# Designing a minibinder against a YrhB domain-containing protein

The target is a YrhB domain-containing protein from Hyphomicrobiales, or possibly one domain of it.

Target sequence: MKKIGFEEAETLAKSRIKELEKSVGCDLSITLENTKYLSNGWIFFYNSTSFVETGEIRWALGGNGPIFISEDGALFELRSDLPWQEALKQVKAN

Starting binder: SEEFGDDYEFMLKVAEKVIKELKKKKKILSPKEILEIIKKEFGIKVKNEKDFINLIKKVKEKLNQ

The two are predicted to dock like this:
Amino acid sequence: MKKIGFEEAETLAKSRIKELEKSVGCDLSITLENTKYLSNGWIFFYNSTSFVETGEIRWALGGNGPIFISEDGALFELRSDLPWQEALKQVKAN
Amino acid sequence: SEEFGDDYEFMLKVAEKVIKELKKKKKILSPKEILEIIKKEFGIKVKNEKDFINLIKKVKEKLNQ
């Protein structure tokens, strides 16, 4: 399998959160400044677009675990009740 | 530094605040009741209630509530 780069990974994450908008009932945006760059992939955090744009707590979502994209292009939604480091250990496939 | 980009940290801070207040008032509520207080008091939407409830349970145990 060929490895993907950041641009492809971001596109996959954006596509997934666009699907999630339907179930959440609001627009979603990636908080790019919080992206974790790992040796085997990326973790993308996201929240409501209103929260990302304004920072006002009333727009924040709870329970919106981040998305891990592996360098192989696999997508995993991480648990939101653990620190991201611990949540990541539960989905690693290597 | 404002820092609610990490959903876990946000949920943790909110849960600790509410549970500490309940402890001071000597009130014991279920994790689901605490979640409803959080939603009302902060006016937030919750995407994954199960995860938030799991976190609330952990915070309650940590604080002997």

All structures and effects on binding are a prediction model's estimates, presumably reasonable but not measured.

1. What does F10W+D51N+K58Q do to the starting binder? It is predicted to be deleterious. The binder's Phe10 originally rests on target Ile57 and Ala60, its Asp51 hydrogen-bonds to target Ser80, and its Lys58 to the backbone of target Asp81. With a larger ring and two charges removed, the variant has no reliable placement, and no single substitution can be blamed. The starting design remains the running best.

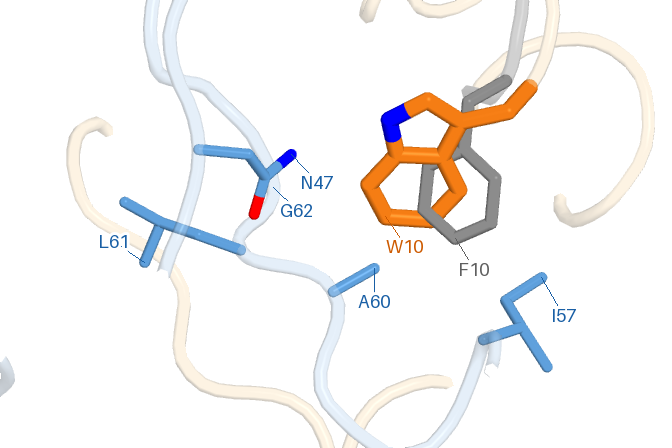
F10W near target Ile57, Ala60 and Leu61, with the old side chain gray, the new one orange and target residues blue. Only one of the repeated predictions is pictured each time, with dashes for its possible hydrogen bonds; some don't hold up in repeat predictions, and the text doesn't count them.

2. How does K58Q fare alone? The prediction is strongly deleterious. Lys58, in the binder's third helix, lies near the like charge of target Arg79, so a neutral glutamine might seem a relief. Yet the model cannot place this variant with confidence. The lysine's hydrogen bond to the backbone of target Asp81, or its attraction to that acidic residue, may outweigh the repulsion.

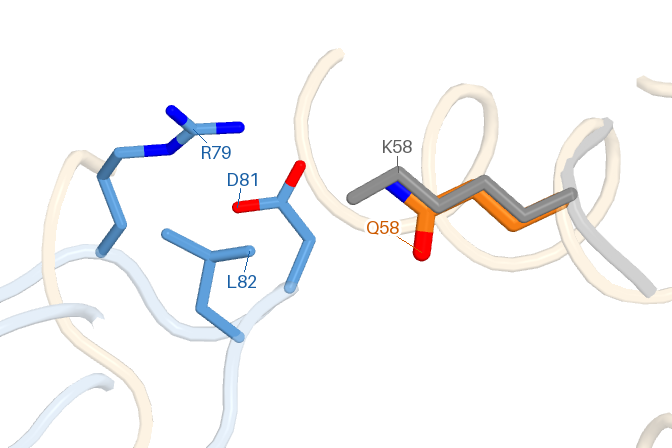
K58Q laid onto the earlier pose, beside target Arg79, Asp81 and Leu82.

3. What follows from V46T? This substitution is predicted to be strongly deleterious. Val46 sits in a binder loop and only grazes target Gly62, but with the similarly shaped, more polar threonine, no dependable complex emerges. So slight a contact does not explain the result. Valine may help shape the loop, whose Lys45 and Lys47 both form backbone hydrogen bonds with target Gly62.

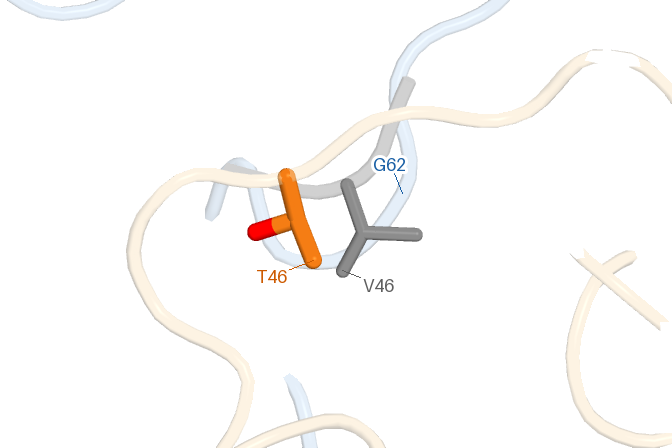
V46T laid onto the earlier pose, next to target Gly62.

4. What is the effect of E2Y? It is predicted to be beneficial and becomes part of the running best. Neither glutamate nor tyrosine holds a steady target contact from this spot near the binder's N-terminus. Elsewhere, binder Lys47 gains packing against target Tyr46, while binder Asp7 loses a hydrogen bond to the backbone of target Asn64. These changes offer no clear reason for the gain.

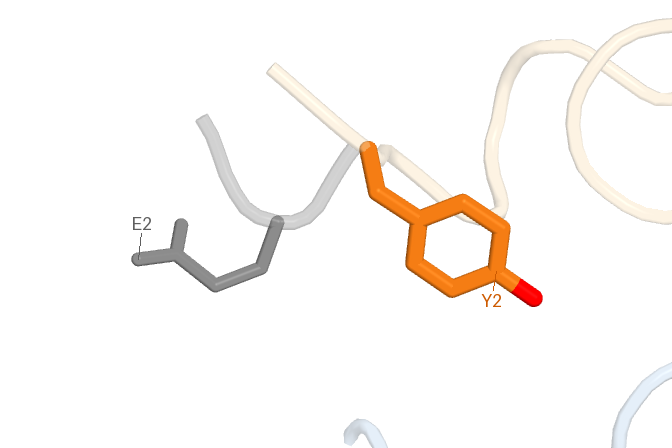
E2Y with the old binder laid onto the new pose and no target residue close enough to draw.

5. How does the binder respond to D7N+I44S+L55Q? The model rates the set deleterious, and it is dropped. Binder Asn7 hydrogen-bonds to the backbone of target Asn64 but lacks the aspartate's packing against target Ser80. Binder Ser44 bonds to the backbones of target Ile57 and Ala60, which isoleucine only brushes, and binder Gln55 meets target Asp81 more fully than leucine does. However, binder Asn48 loses its backbone bond to target Gly63, and binder Lys58 a salt bridge to target Asp81. The new polar contacts apparently do not repay what is lost.

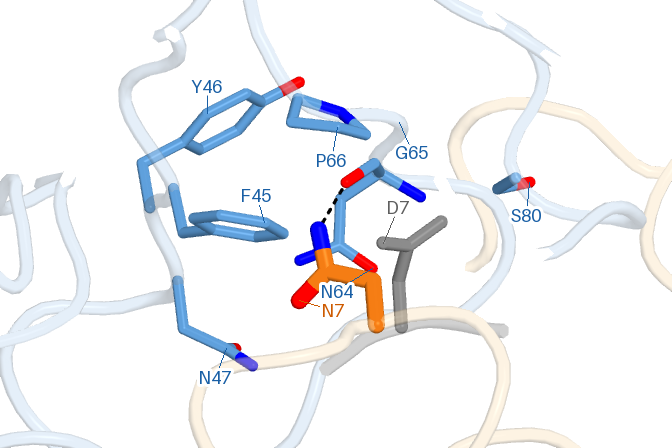
D7N among target Phe45, Asn64 and Ser80.

6. What happens with L55R? A deleterious effect is predicted. Leu55, in the binder's third helix, has only marginal contact with target Asp81, whereas arginine reaches the backbone of target Ser80 with a hydrogen bond. The binder shifts, and its Phe4 leaves target Phe51 and Ile57. Losing that nonpolar packing, or leucine's possible support of the binder's fold, may cost more than the bond returns.

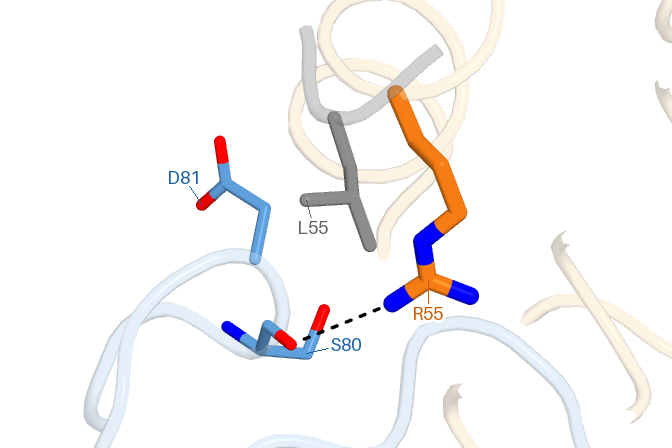
L55R beside target Ser80 and Asp81.

7. Where does M11E lead? It is predicted to be strongly deleterious. Met11, in the binder's first helix, lies against target Gly62 and Ser80, and the glutamate variant finds no convincing position on the target. A flexible, nonpolar side chain can mold itself to such small residues, while a carboxylate would probably shed water there with no positive partner to compensate.

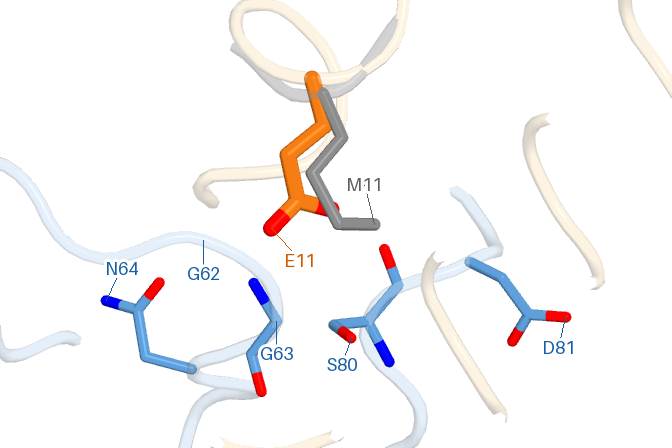
M11E laid onto the earlier pose, near target Gly62, Ser80 and Asp81.

8. What does K47E bring? The computed effect is strongly deleterious. Binder Lys47 lies along target Leu20, Val24, Tyr46 and Asn64 and forms a salt bridge with target Glu77. With glutamate, the modelled complex becomes uncertain. A negative charge probably suits neither this largely nonpolar patch nor the acid beside it.

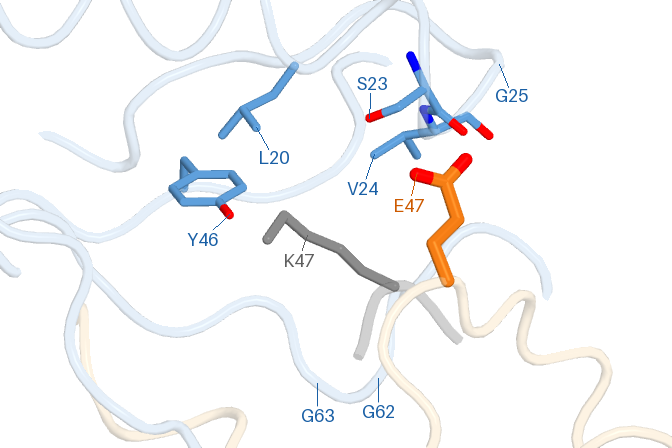
K47E laid onto the earlier pose, near target Leu20, Val24 and Tyr46.

9. How does Y8F+M11L+K47R turn out? Together, these substitutions are predicted to be strongly deleterious. In the running best, Tyr8 covers target Asp81, Leu82 and Pro83, Met11 meets target Gly62 and Ser80, and Lys47 occupies the patch around target Val24. The variant cannot be placed reliably. Each exchange looks conservative, but branched leucine or arginine's broad tip might fit poorly, and this round cannot separate their effects.

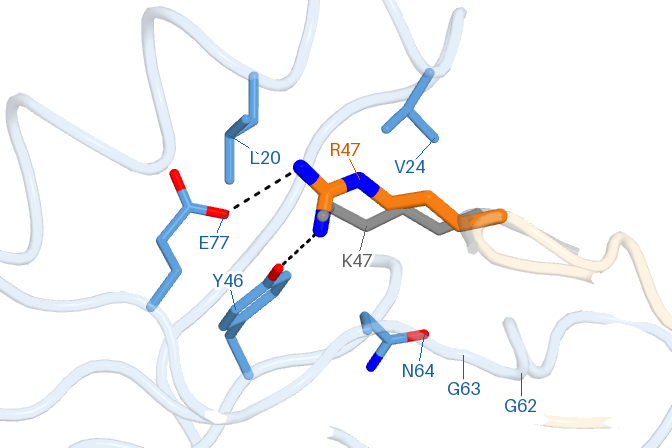
K47R among target Leu20, Val24, Tyr46 and Glu77.

10. What comes of K47L? It is predicted to be strongly beneficial and joins E2Y in the running best. Binder Leu47 gives up the salt bridge to target Glu77 but retains the packing against target Leu20, Val24, Tyr46 and Asn64, along with the backbone bond to target Gly62. Binder Lys45 also trades contact with target Leu61 for Val24. The patch seems to reward a nonpolar side chain more than a charge pair, perhaps because leucine is easier to bury.

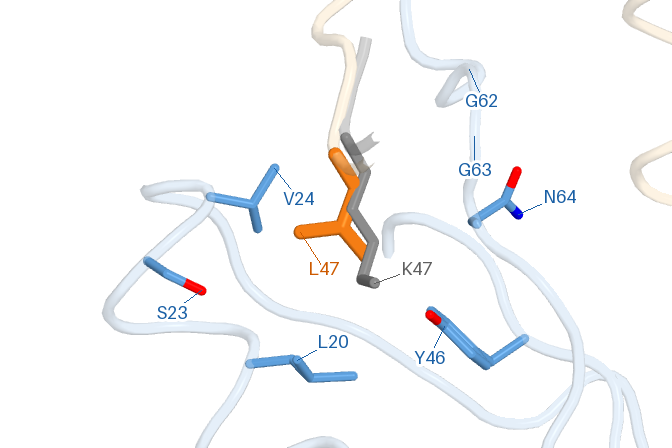
K47L among target Leu20, Val24, Tyr46 and Asn64.

11. What does Y8F+F42L+D51E do? The prediction is beneficial, and all three substitutions are carried forward. Binder Phe8 keeps tyrosine's contacts with target Asp81, Leu82 and Pro83, while binder Leu42 touches target Ile57 more lightly than phenylalanine does. Binder Glu51 preserves aspartate's hydrogen bonds to the side chain and backbone of target Ser80 and extends to target Arg79. That longer reach may help, though the credit belongs to the set.

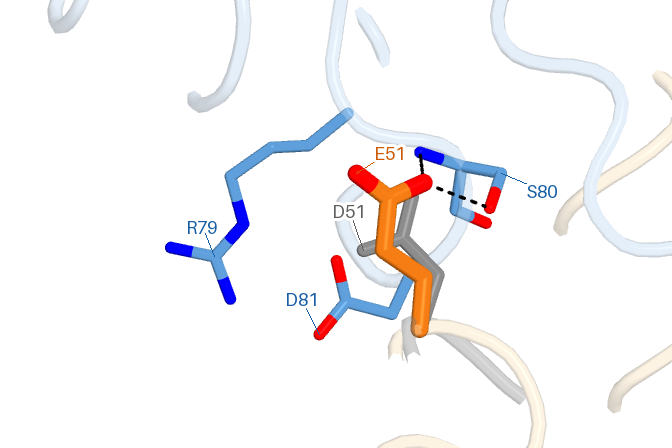
D51E beside target Arg79, Ser80 and Asp81.

12. How does L42Y compare with the running best? It comes out as deleterious in the model. Tyrosine restores fuller packing between the binder's second helix and target Ile57, but binder Ile44 loses its own contact with that residue. Binder Phe10 and Met11 also part from target Phe51 and Ala60, respectively. The larger ring may gain its contact at the expense of its neighbors.

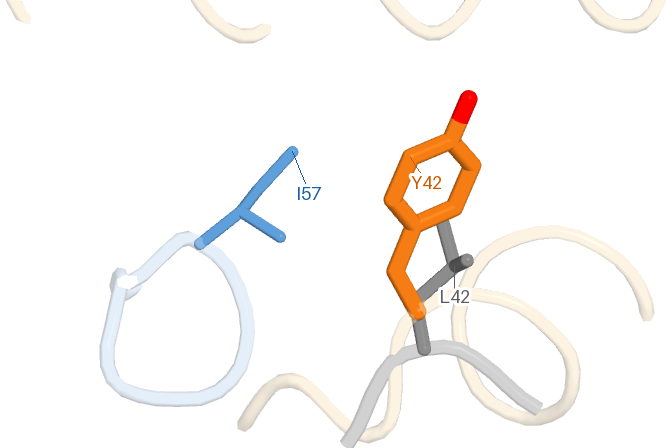
L42Y next to target Ile57.

13. What is the result of E51Y? A strongly deleterious effect is predicted. Binder Tyr51 still lies against target Arg79 and Asp81, but glutamate's hydrogen bonds to target Ser80 are gone, as are those from binder Asp7 to target Asn47 and Asn64. The bonds to Ser80 appear to matter more than relief from the negative charge of Asp81.

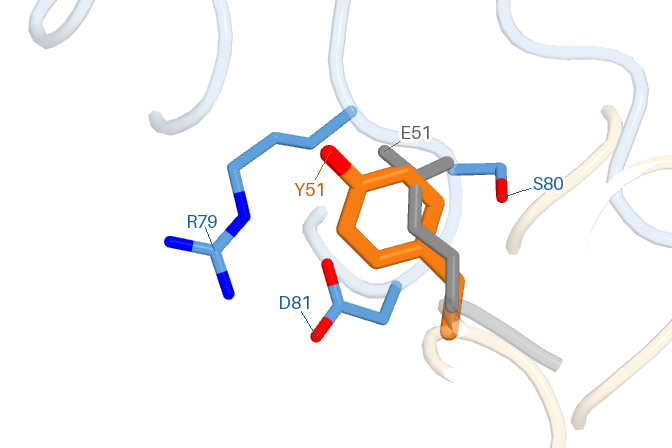
E51Y beside target Arg79, Ser80 and Asp81.

14. What about E51L? This too is predicted to be strongly deleterious. Of glutamate's target partners, binder Leu51 keeps only Asp81, and its side chain cannot hydrogen-bond to Ser80. Aspartate and glutamate both make those bonds while tyrosine and leucine do not, which suggests that this position needs a well-placed hydrogen-bond acceptor.

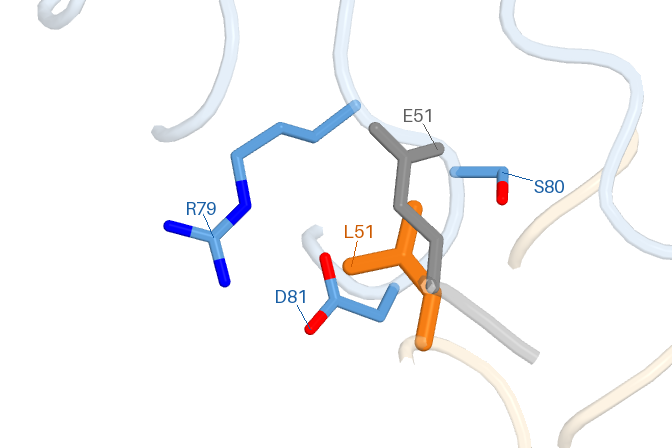
E51L beside target Arg79, Ser80 and Asp81.

15. How does D6P affect the design? It is predicted to be beneficial and enters the running best. Asp6, near the start of the binder's first helix, only skims target Trp84, whereas proline settles against target Asn34 and Phe45. The binder shifts, so that its Glu3 backbone hydrogen-bonds to target Trp84 and Gln85 and its Phe4 meets target Pro83, although its Asp7 loses bonds to target Asn47 and Asn64. Proline is often tolerated at the start of a helix, and here it may both supply nonpolar surface and orient the preceding loop.

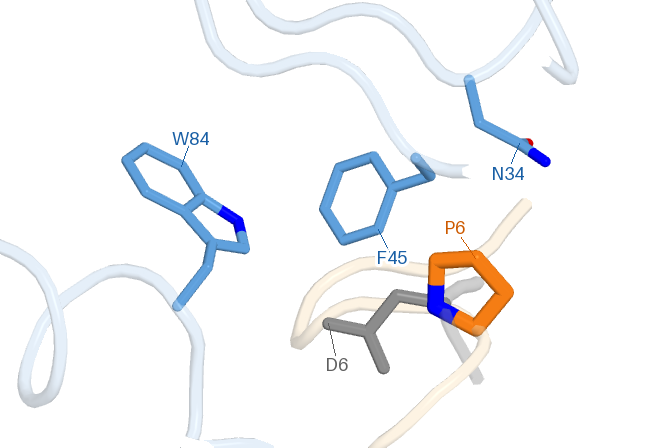
D6P among target Asn34, Phe45 and Trp84.

16. What happens with V46K? The model predicts a strongly deleterious effect. Binder Val46 still makes only glancing contact with target Gly62, and with a long, charged lysine in its place, no trustworthy arrangement is found. As in round 3, the cause may lie in the shape of the binder's loop, since direct contacts do not account for it.

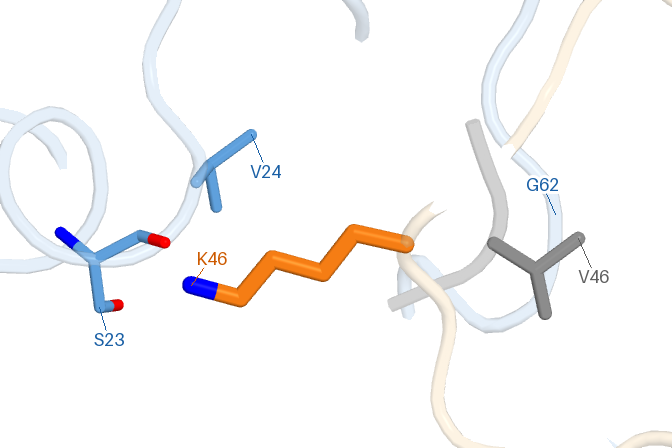
V46K laid onto the earlier pose, near target Ser23, Val24 and Gly62.

17. How does V46S fare? It is predicted to be deleterious, so valine stays. Binder Ser46 brushes target Gly62, as valine does, and also target Val24. The binder's N-terminus rearranges, gaining contacts with target Lys36, Pro83 and Gln85 but losing the bonds from its Glu3 and Phe4 backbones to target Trp84. Threonine, lysine and serine are all more polar than valine, consistent with a structural role for a nonpolar residue here.

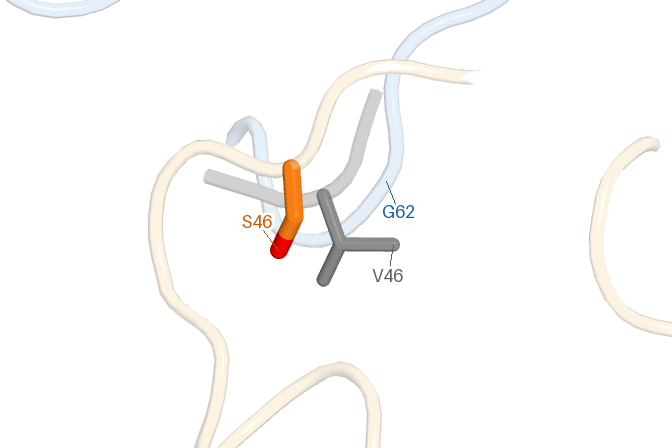
V46S next to target Gly62.

The best design overall comes from round 15 and carries E2Y+D6P+Y8F+F42L+K47L+D51E. Relative to the start, this combination is predicted to be strongly beneficial, and its interface is modelled with confidence.

Final binder: SYEFGPDFEFMLKVAEKVIKELKKKKKILSPKEILEIIKKELGIKVLNEKEFINLIKKVKEKLNQ

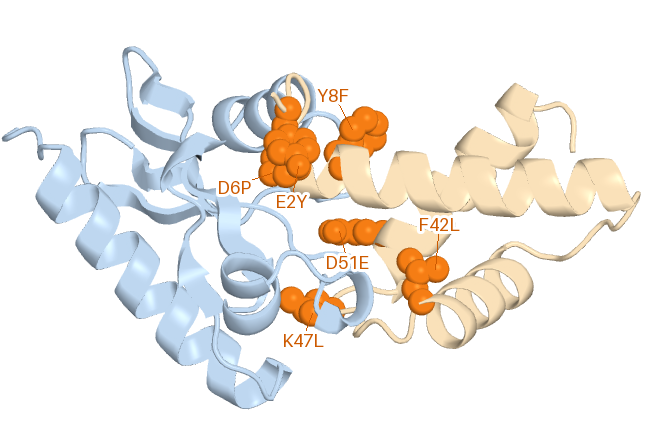
The final complex, with the target pale blue, the binder pale orange and side chains that differ from the start as orange spheres.

The predictions favor a binder loop whose backbone, at positions 45 and 47, pairs with target Gly62. Leucine is preferred at binder position 47, where it finally rests against target Val24, Leu61 and Asn64, and valine at position 46, despite its scant contact. At binder position 51, they favor a carboxylate that hydrogen-bonds to target Ser80, with glutamate also reaching target Arg79.

Along the binder's first helix, the favored design has proline at position 6 against target Asn34 and Phe45, an aromatic ring at 8 over target Asp81, Leu82 and Pro83, and methionine at 11 against target Gly62, Gly63 and Ser80. The N-terminal backbone adds hydrogen bonds to target Trp84 and Gln85. Tyrosine at binder position 2 and lysine at 58 are also preferred, for less clear reasons.

The predictions disfavor glutamate at binder positions 11 and 47, polar residues at 46, tyrosine or leucine at 51, tyrosine at 42, arginine at 55 and glutamine at 58. They also suggest weighing any new contact against those lost elsewhere, since an added hydrogen bond or a larger ring can accompany a poorer computed result.